Mutating a minibinder against a Bacillus group-specific protein

The target is a group-specific protein from an unclassified Bacillus, or possibly one domain of it: MRTNLYFTIPTITDEYSTSTMPYTLKYDYWQPLVNYFIPKADTIEIHCWTEEEQILTELNNFFHGDGKIEENLAIFKGNLNLILEELVANHFSGTDSTFKWFTLNLLQSEILVFHSGHWATEFFVPEANDKEWEQLVRIMPKGKDWLRY

The starting design is a 93-residue minibinder: SFYVIKRRFDFKKRKFYLSIMMNGGKVFPLLWYFSSDDKKWRRYFRNFPRKGSREDVEKLIKEVKELVKRAEEEDEDVDSVVEEIIELIEDFS

Modelled complex:
Amino acid sequence: MRTNLYFTIPTITDEYSTSTMPYTLKYDYWQPLVNYFIPKADTIEIHCWTEEEQILTELNNFFHGDGKIEENLAIFKGNLNLILEELVANHFSGTDSTFKWFTLNLLQSEILVFHSGHWATEFFVPEANDKEWEQLVRIMPKGKDWLRY
Amino acid sequence: SFYVIKRRFDFKKRKFYLSIMMNGGKVFPLLWYFSSDDKKWRRYFRNFPRKGSREDVEKLIKEVKELVKRAEEEDEDVDSVVEEIIELIEDFS
């Protein structure tokens, strides 16, 4: 049986925050989460807002070019390789210890496999099977209601 | 096809994020906003997908953009804009 999964992390509340952050201020779920889906994908997309200049400069170096601009988002897309896998799994924290990227998508043959949004606090996994569901429950912080549809 | 669209709207120093997840003809729109009453970030969505096309989604995005522009011209408050965007989401499809 396959269902679409939408799930989130509880976030801290700050009306002036420029990004969403986990309530625990920790991203210990990120490495096991993204490493679970990397083998299921051939392509990565990273989206960041155009005002995030330091992050955009870093992505320019890794993707060998500027991102495509859509509505104040810069979109970087490329084939997965060991360099990009290392970047996304291990170098996700910025200098202020916040998560670097607004959006991170993993695709297989142009079909979305995994979506991370709002600086790794919102996630979408299309057509997950029961094994994927069980693994995600094990990886993610406890106490969340999942939307399956 | 599976598709996720994210759009940001700025109004009176607040940011609003419209998130739209699509799966074939199933569309799942939601709004991230800061609630003045609750003093926290909230997500508004219905707990079921809507029926819609990519064209319907693009129309929703345009309607939100026009709403925010009009709200700036009329000097509306933040809470009123949130309620109006929520109504557009509820009326989707």
């Amino acid at each position: 049986m396959r269902t679409n999964l939408y799930f989130t992390i509880p976030t801290i509340t700050d009306e002036y925050s420029t990004s969403t952050m986990p309530y625990t201020l920790k991203y210990d779920y990120w490495q096991p989460l993204v490493n679970y889906f990397i083998p299921k994908a051939d392509t990565i997309e990273i989206h960041c807002w155009t005002e995030e200049e330091q992050i955009l400069t870093e992505l320019n170096n890794f993707f060998h070019g500027d991102g495509k601009i859509e509505e104040n988002l810069a979109i970087f897309k490329g084939n997965l390789n060991l360099i990009l896998e290392e970047l996304v799994a291990n170098h996700f924290s910025g200098t202020d210890s916040t998560f670097k990227w607004f959006t991170l998508n993993l695709l297989q043959s142009e079909i979305l496999v995994f979506h991370s949004g709002h600086w790794a606090t919102e996630f979408f996994v299309p057509e997950a099977n029961d094994k994927e569901w069980e693994q995600l429950v094990r990886i993610m912080p406890k106490g969340k209601d999942w939307l399956r549809y | 096809s599976f598709y996720v669209i994210k759009r940001r709207f700025d109004f009176k120093k607040r940011k609003f994020y419209l998130s739209i997840m699509m799966n074939g003809g199933k569309v799942f729109p939601l709004l991230w906003y800061f609630s003045s009453d609750d003093k926290k970030w909230r997500r508004y969505f219905r707990n079921f997908p809507r029926k819609g096309s990519r064209e319907d989604v693009e129309k929703l995005i345009k309607e939100v953009k026009e709403l925010v522009k009009r709200a700036e011209e009329e000097d509306e408050d933040v809470d009123s804009v949130v309620e109006e965007i929520i109504e557009l989401i509820e009326d989707f499809s």

The site consists of target strands and neighboring loops, met mainly by the binder's four strands. It mixes aromatic residues, including Tyr6, Trp49, Phe102 and Phe124, with acidic ones such as Glu51, Glu71 and Glu122. All structures and binding effects here are computed, not measured. Each mutant is compared with its parent, the best design so far.

The first mutant is Lys15Arg/Lys26Glu, changing two strand lysines that have no steady target contact. By the model's reckoning, it binds more strongly and becomes the parent. Arg15 packs against target Thr20 and forms a salt bridge with Glu51, while Glu26 only grazes target Tyr149. Arginine's broad charged tip may suit this acidic edge, but neither mutation is tested alone.

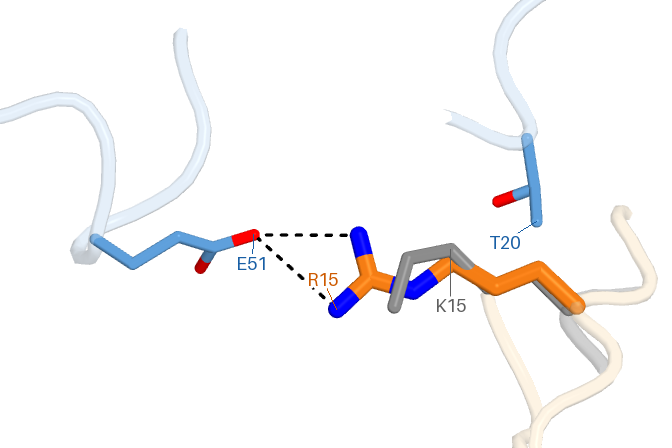
Lys15Arg beside target Thr20 and Glu51, with the old side chain gray, the new one orange and target residues blue. Each close-up shows one of several predicted models, with close polar atoms joined by dashes; the text follows the consensus of the predictions, so the two can differ.

Glu26Leu replaces the third-strand glutamate that grazes target Tyr149. In this binder, it is predicted to impair binding severely. Leu26 finds no lasting contact, and the binder adopts a different pose. So faint an original contact does not explain the loss.

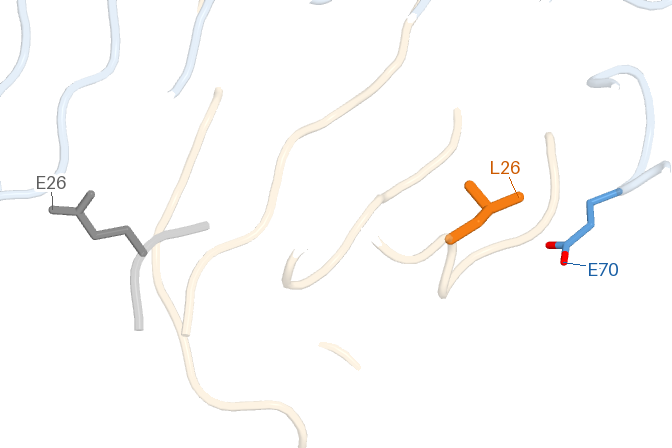
Glu26Leu and target Glu70, with the parent laid onto the new pose.

Arg8Lys/Tyr17Leu/Glu26Ile changes that glutamate and two well-connected residues. First-strand Arg8 lies against target Trp49 and pairs with Glu51, while second-strand Tyr17 nestles among target Trp49, Phe102, His118 and Trp119. The computed outcome, relative to the parent, is a large loss. The model cannot place this mutant with confidence. Removing a ring from an aromatic cluster is a plausible cause, though any of the three mutations could contribute.

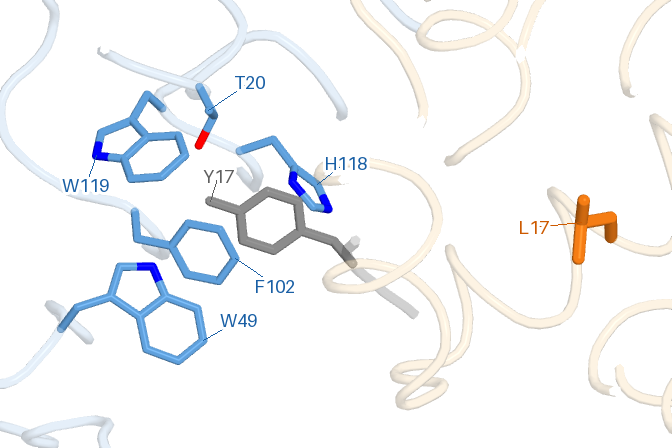
Tyr17Leu with target Thr20, Trp49, Phe102, His118 and Trp119, the mutant laid onto the parent's pose.

Tyr17Gln changes only the tyrosine in that cluster. It is a large predicted loss for binding. Gln17 still touches target Phe102 and His118, even hydrogen-bonding to the histidine, but loses both tryptophans. A new hydrogen bond apparently cannot replace the broad surface of a ring.

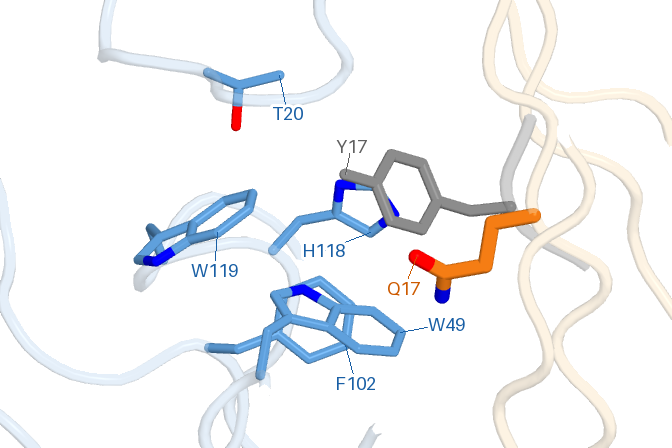
Tyr17Gln with target Thr20, Trp49, Phe102, His118 and Trp119.

Arg8Tyr/Arg43Gly replaces the arginine at target Trp49 and Glu51, along with a fourth-strand arginine that hydrogen-bonds to target Thr8 and pairs with Asp145. The model rates it a far weaker binder than the parent. The pose shifts, with Tyr8 touching target Trp49 and hydrogen-bonding to Glu51 and Asn72, while Gly43 holds nothing. Losing two salt bridges may be costly, and glycine may also loosen the strand.

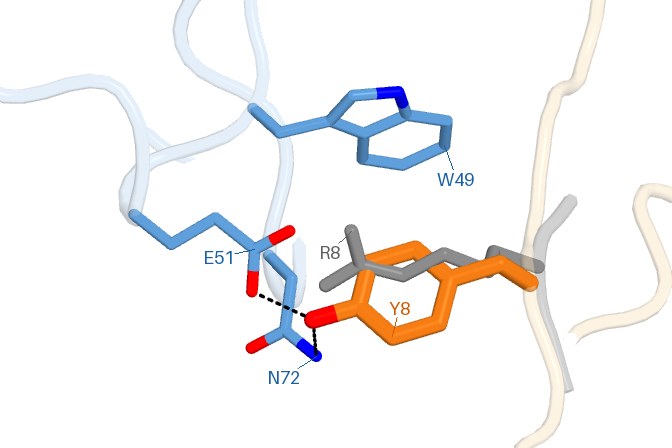
Arg8Tyr with target Trp49, Glu51 and Asn72.

Tyr17Ala/Lys39Leu changes the cluster tyrosine and a fourth-strand lysine that has a backbone hydrogen bond with target Thr13. Together, they are expected to impair binding greatly. No reliable pose emerges. Alanine could hardly fill the ring's space, which fits the glutamine result, although Leu39 may share the blame.

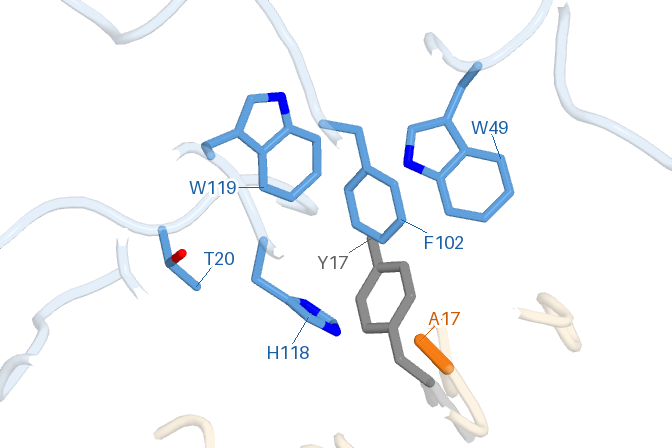
Tyr17Ala with target Thr20, Trp49, Phe102, His118 and Trp119.

Lys6Glu reverses a charge on the first strand, where the lysine touches target Phe102, hydrogen-bonds to His118 and forms a salt bridge with Glu122. The modelled outcome is a gain in binding, and this mutant becomes the parent. The pose shifts, and Glu6 hydrogen-bonds to target His47 and Thr103 while packing against Leu73, Phe102 and Thr103. A shorter side chain that accepts hydrogen bonds seems to suit this spot, even at the price of a salt bridge.

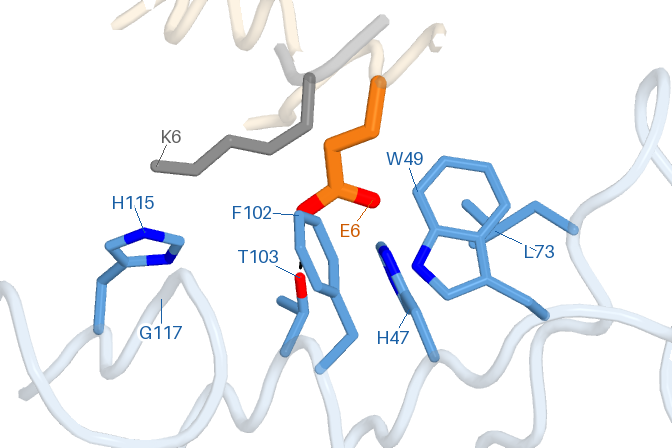
Lys6Glu with target His47, Trp49, Leu73, Phe102, Thr103, His115 and Gly117.

In Ser1Lys/Trp32Val/Arg54Lys, the terminal serine and helical arginine merely brush target Glu110 and Glu70, respectively, while third-strand Trp32 rests on target Thr20 and His118. The combination is a large computed loss for binding. The pose shifts, Lys1 remains marginal, and neither Val32 nor Lys54 holds a contact. The missing tryptophan surface is the likeliest cause, though it is not isolated.

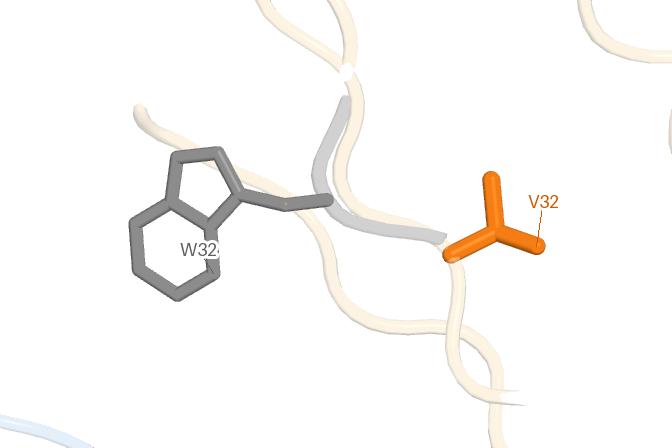
Trp32Val, with the parent laid onto the new pose and no target residue near enough to draw.

Arg8His/Ser19Phe/Leu30Lys alters three strands. Arg8 meets target Trp49 and Glu51, Ser19 skims target Phe102, and Leu30 lies against target Tyr6 and Glu122. By the model's reckoning, this mutant binds far more weakly. His8 keeps target Trp49 but trades the salt bridge for a hydrogen bond to Asn72. Phe19 reaches target His115 and Glu122, and Lys30 keeps target Tyr6 and pairs with Glu122. These additions may not offset the lost Arg8 salt bridge, or the bulky Phe19 may crowd its neighbors.

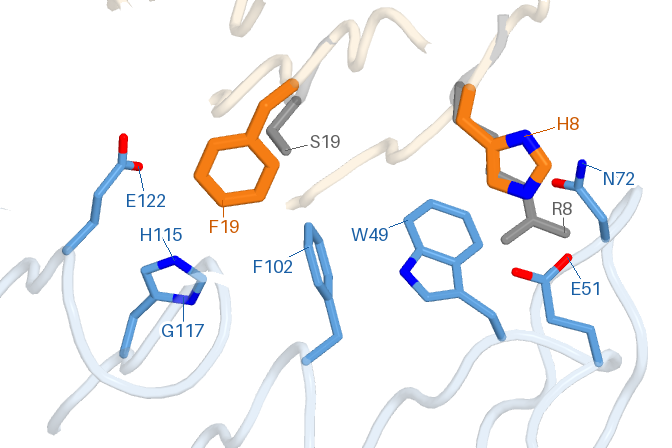
Arg8His and Ser19Phe with target Trp49, Glu51, Asn72, Phe102, His115, Gly117 and Glu122.

Glu6Arg replaces the glutamate bonded to target His47 and Thr103. Introduced into the parent, it sharply impairs predicted binding. Arg6 touches target Phe102 and hydrogen-bonds to Thr103 and His115, but loses His47 and Leu73. Both lysine and arginine fare worse than glutamate, suggesting that this spot prefers an acceptor to a long, positive donor.

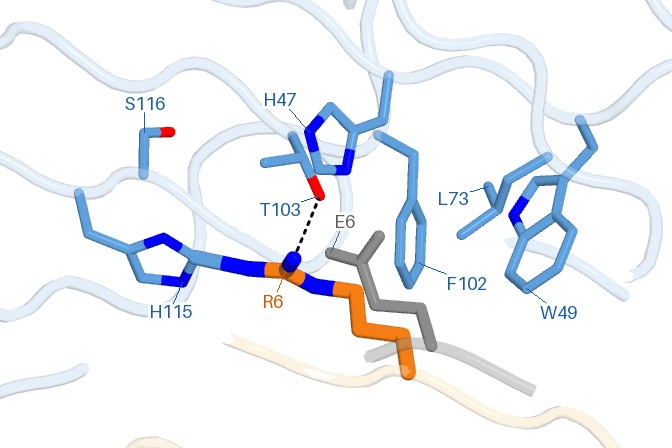
Glu6Arg with target His47, Trp49, Leu73, Phe102, Thr103, His115 and Ser116.

Phe2Met/Arg8Ala/Lys39Glu changes first-strand Phe2, which sits on target Leu112 and His115, and Arg8 at target Trp49 and Glu51. Lys39, also replaced, shares a backbone hydrogen bond with target Glu15. The predicted outcome against the parent is a loss. Met2 moves to target Pro126 and Glu127, Ala8 keeps only Trp49, and Glu39 just grazes Thr13. The missing salt bridge may matter again, but the causes cannot be separated.

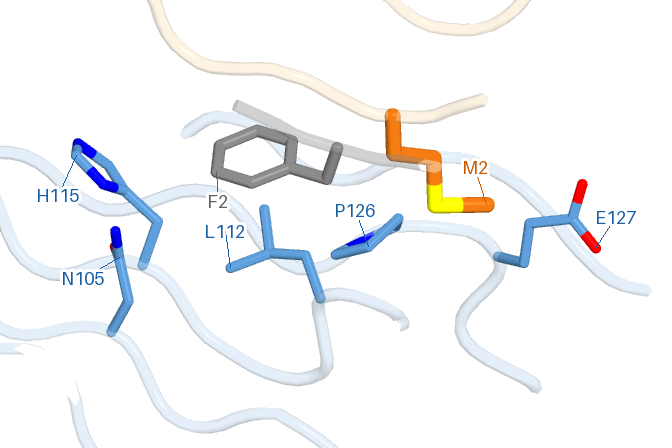
Phe2Met with target Asn105, Leu112, His115, Pro126 and Glu127.

Val4Met/Asn23Ile/Asn47Ala changes three lightly engaged residues. First-strand Val4 scarcely reaches target His47, Thr103, Asn105 and His115, second-strand Asn23 touches target Phe124, and loop residue Asn47 brushes target Leu147 and Tyr149. The set is a computed gain for binding and becomes the parent. Met4 packs against target His47, Thr103 and His115, Ile23 spans target Leu112 and Phe124, and Ala47 rests on target Tyr149 with a backbone hydrogen bond. Binder Phe2 also gains target Asn105, Leu107 and a backbone bond to Glu110. Fuller nonpolar packing probably helps, with the credit belonging to the set.

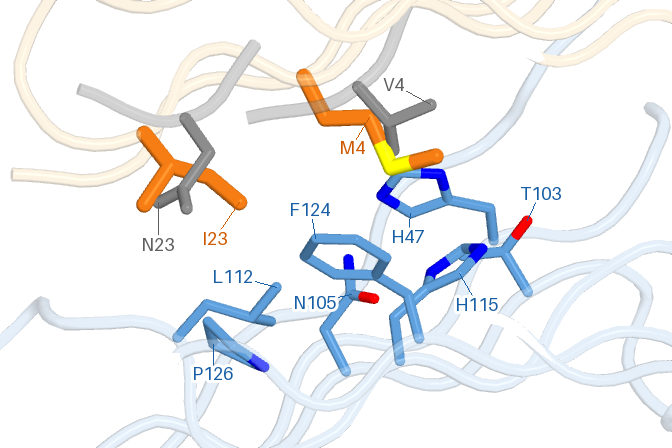
Val4Met and Asn23Ile with target His47, Thr103, Asn105, Leu112, His115, Phe124 and Pro126.

Phe28Pro/Lys40His replaces a third-strand ring lying against target Phe124 and Tyr149, and a fourth-strand lysine that now lacks a steady contact. The model makes this mutant a weaker binder. Neither new residue engages the target. Proline removes both the ring and a backbone hydrogen-bond donor, so it may harm packing and strand structure alike.

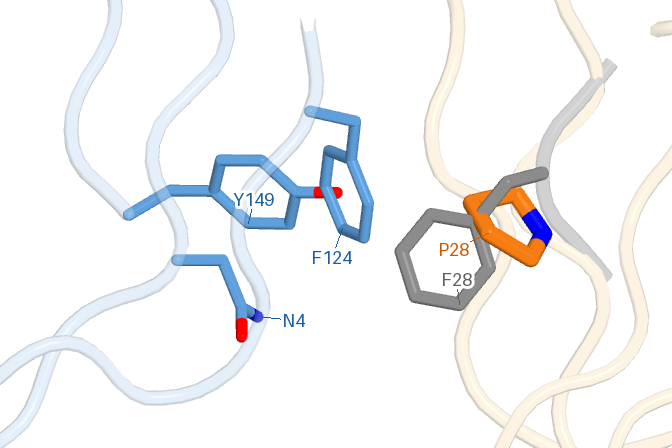
Phe28Pro with target Asn4, Phe124 and Tyr149.

Phe45Leu shrinks a fourth-strand residue touching target Tyr6, Phe124, Leu147 and Tyr149. It has essentially no effect on predicted binding, and the parent is kept. Leu45 retains only target Tyr6. The contacts do not explain this tolerance, a reminder that a well-connected residue can still be replaceable.

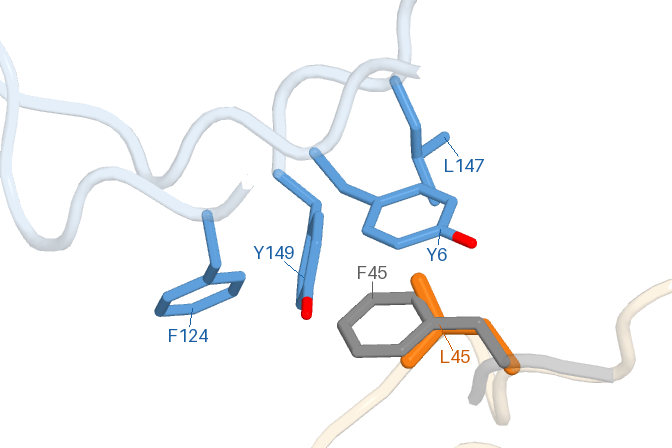
Phe45Leu with target Tyr6, Phe124, Leu147 and Tyr149.

Ser36Lys/Lys39Gln/Ile61Ala changes a loop, a strand and a helix position, none in steady contact with the target. The modelled outcome is a wash, so the parent stays. The replacements make no lasting contacts either, which probably explains the indifference.

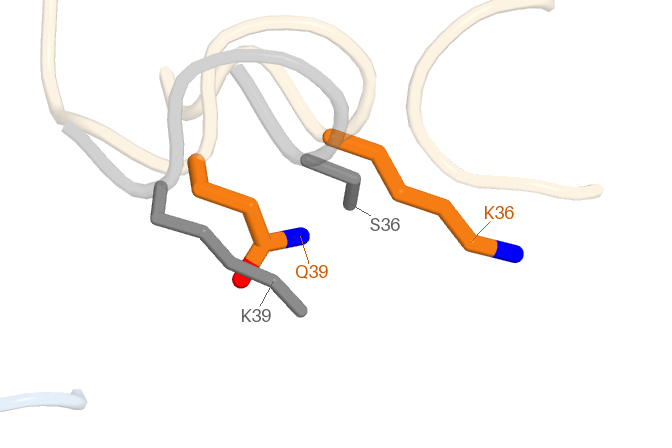
Ser36Lys and Lys39Gln, with no target residue near enough to draw.

Ser1Gly trims the terminal residue that brushes target Glu110. It is roughly binding-neutral in the prediction and is not carried forward. Gly1 makes the same faint contact, suggesting that the serine side chain adds little.

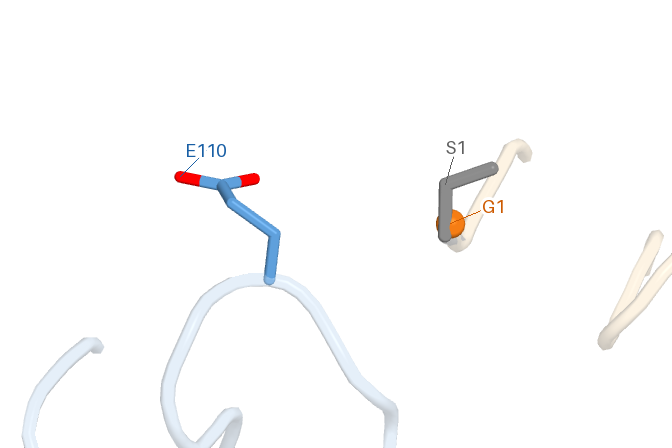
Ser1Gly beside target Glu110.

Phe28Pro/Phe34Leu/Asp37Gly changes the ring at target Phe124 and Tyr149, another third-strand ring on target Glu15, and a loop aspartate with no steady partner. By the model's reckoning, it binds more weakly than the parent. The pose shifts, Pro28 and Leu34 lose contact, and Gly37 only skims target Thr13 and Thr20. Both mutants containing Pro28 fall behind, which implicates the proline without isolating it.

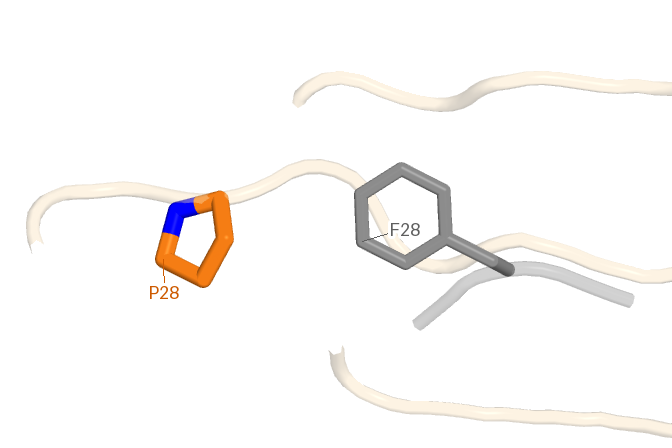
Phe28Pro, with the parent laid onto the new pose and no target residue near enough to draw.

The best design carries Val4Met/Lys6Glu/Lys15Arg/Asn23Ile/Lys26Glu/Asn47Ala. It has a confidently modelled interface and is predicted to bind far better than the starting design: SFYMIERRFDFKKRRFYLSIMMIGGEVFPLLWYFSSDDKKWRRYFRAFPRKGSREDVEKLIKEVKELVKRAEEEDEDVDSVVEEIIELIEDFS

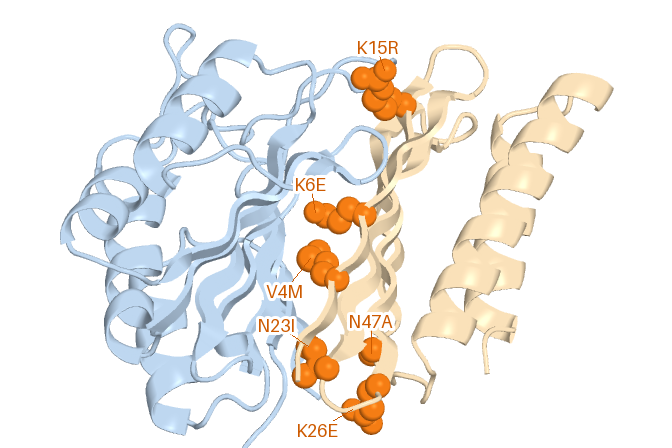
The final complex, with the target pale blue, the binder pale orange and the side chains that differ from the start as orange spheres.

For this target, the predictions most clearly favor tyrosine at binder position 17, among target Trp49, Phe102, His118 and Trp119, and glutamate at position 6, facing target His47 and Thr103. They also favor keeping Glu26 over leucine, for reasons the contacts leave unclear.

Less directly, combined mutations support binder Arg8 and Arg15 beside target Glu51, and Arg43, which ends up paired with target Glu122. They also support nonpolar packing by binder Phe2, Met4, Ile23 and Ala47, and large rings at positions 28 and 32. Binder positions 1, 36, 39, 45 and 61 tolerate some change. The predictions argue against a positive charge at position 6, losing the ring at 17, and probably proline or glycine at the strand positions that hold the target.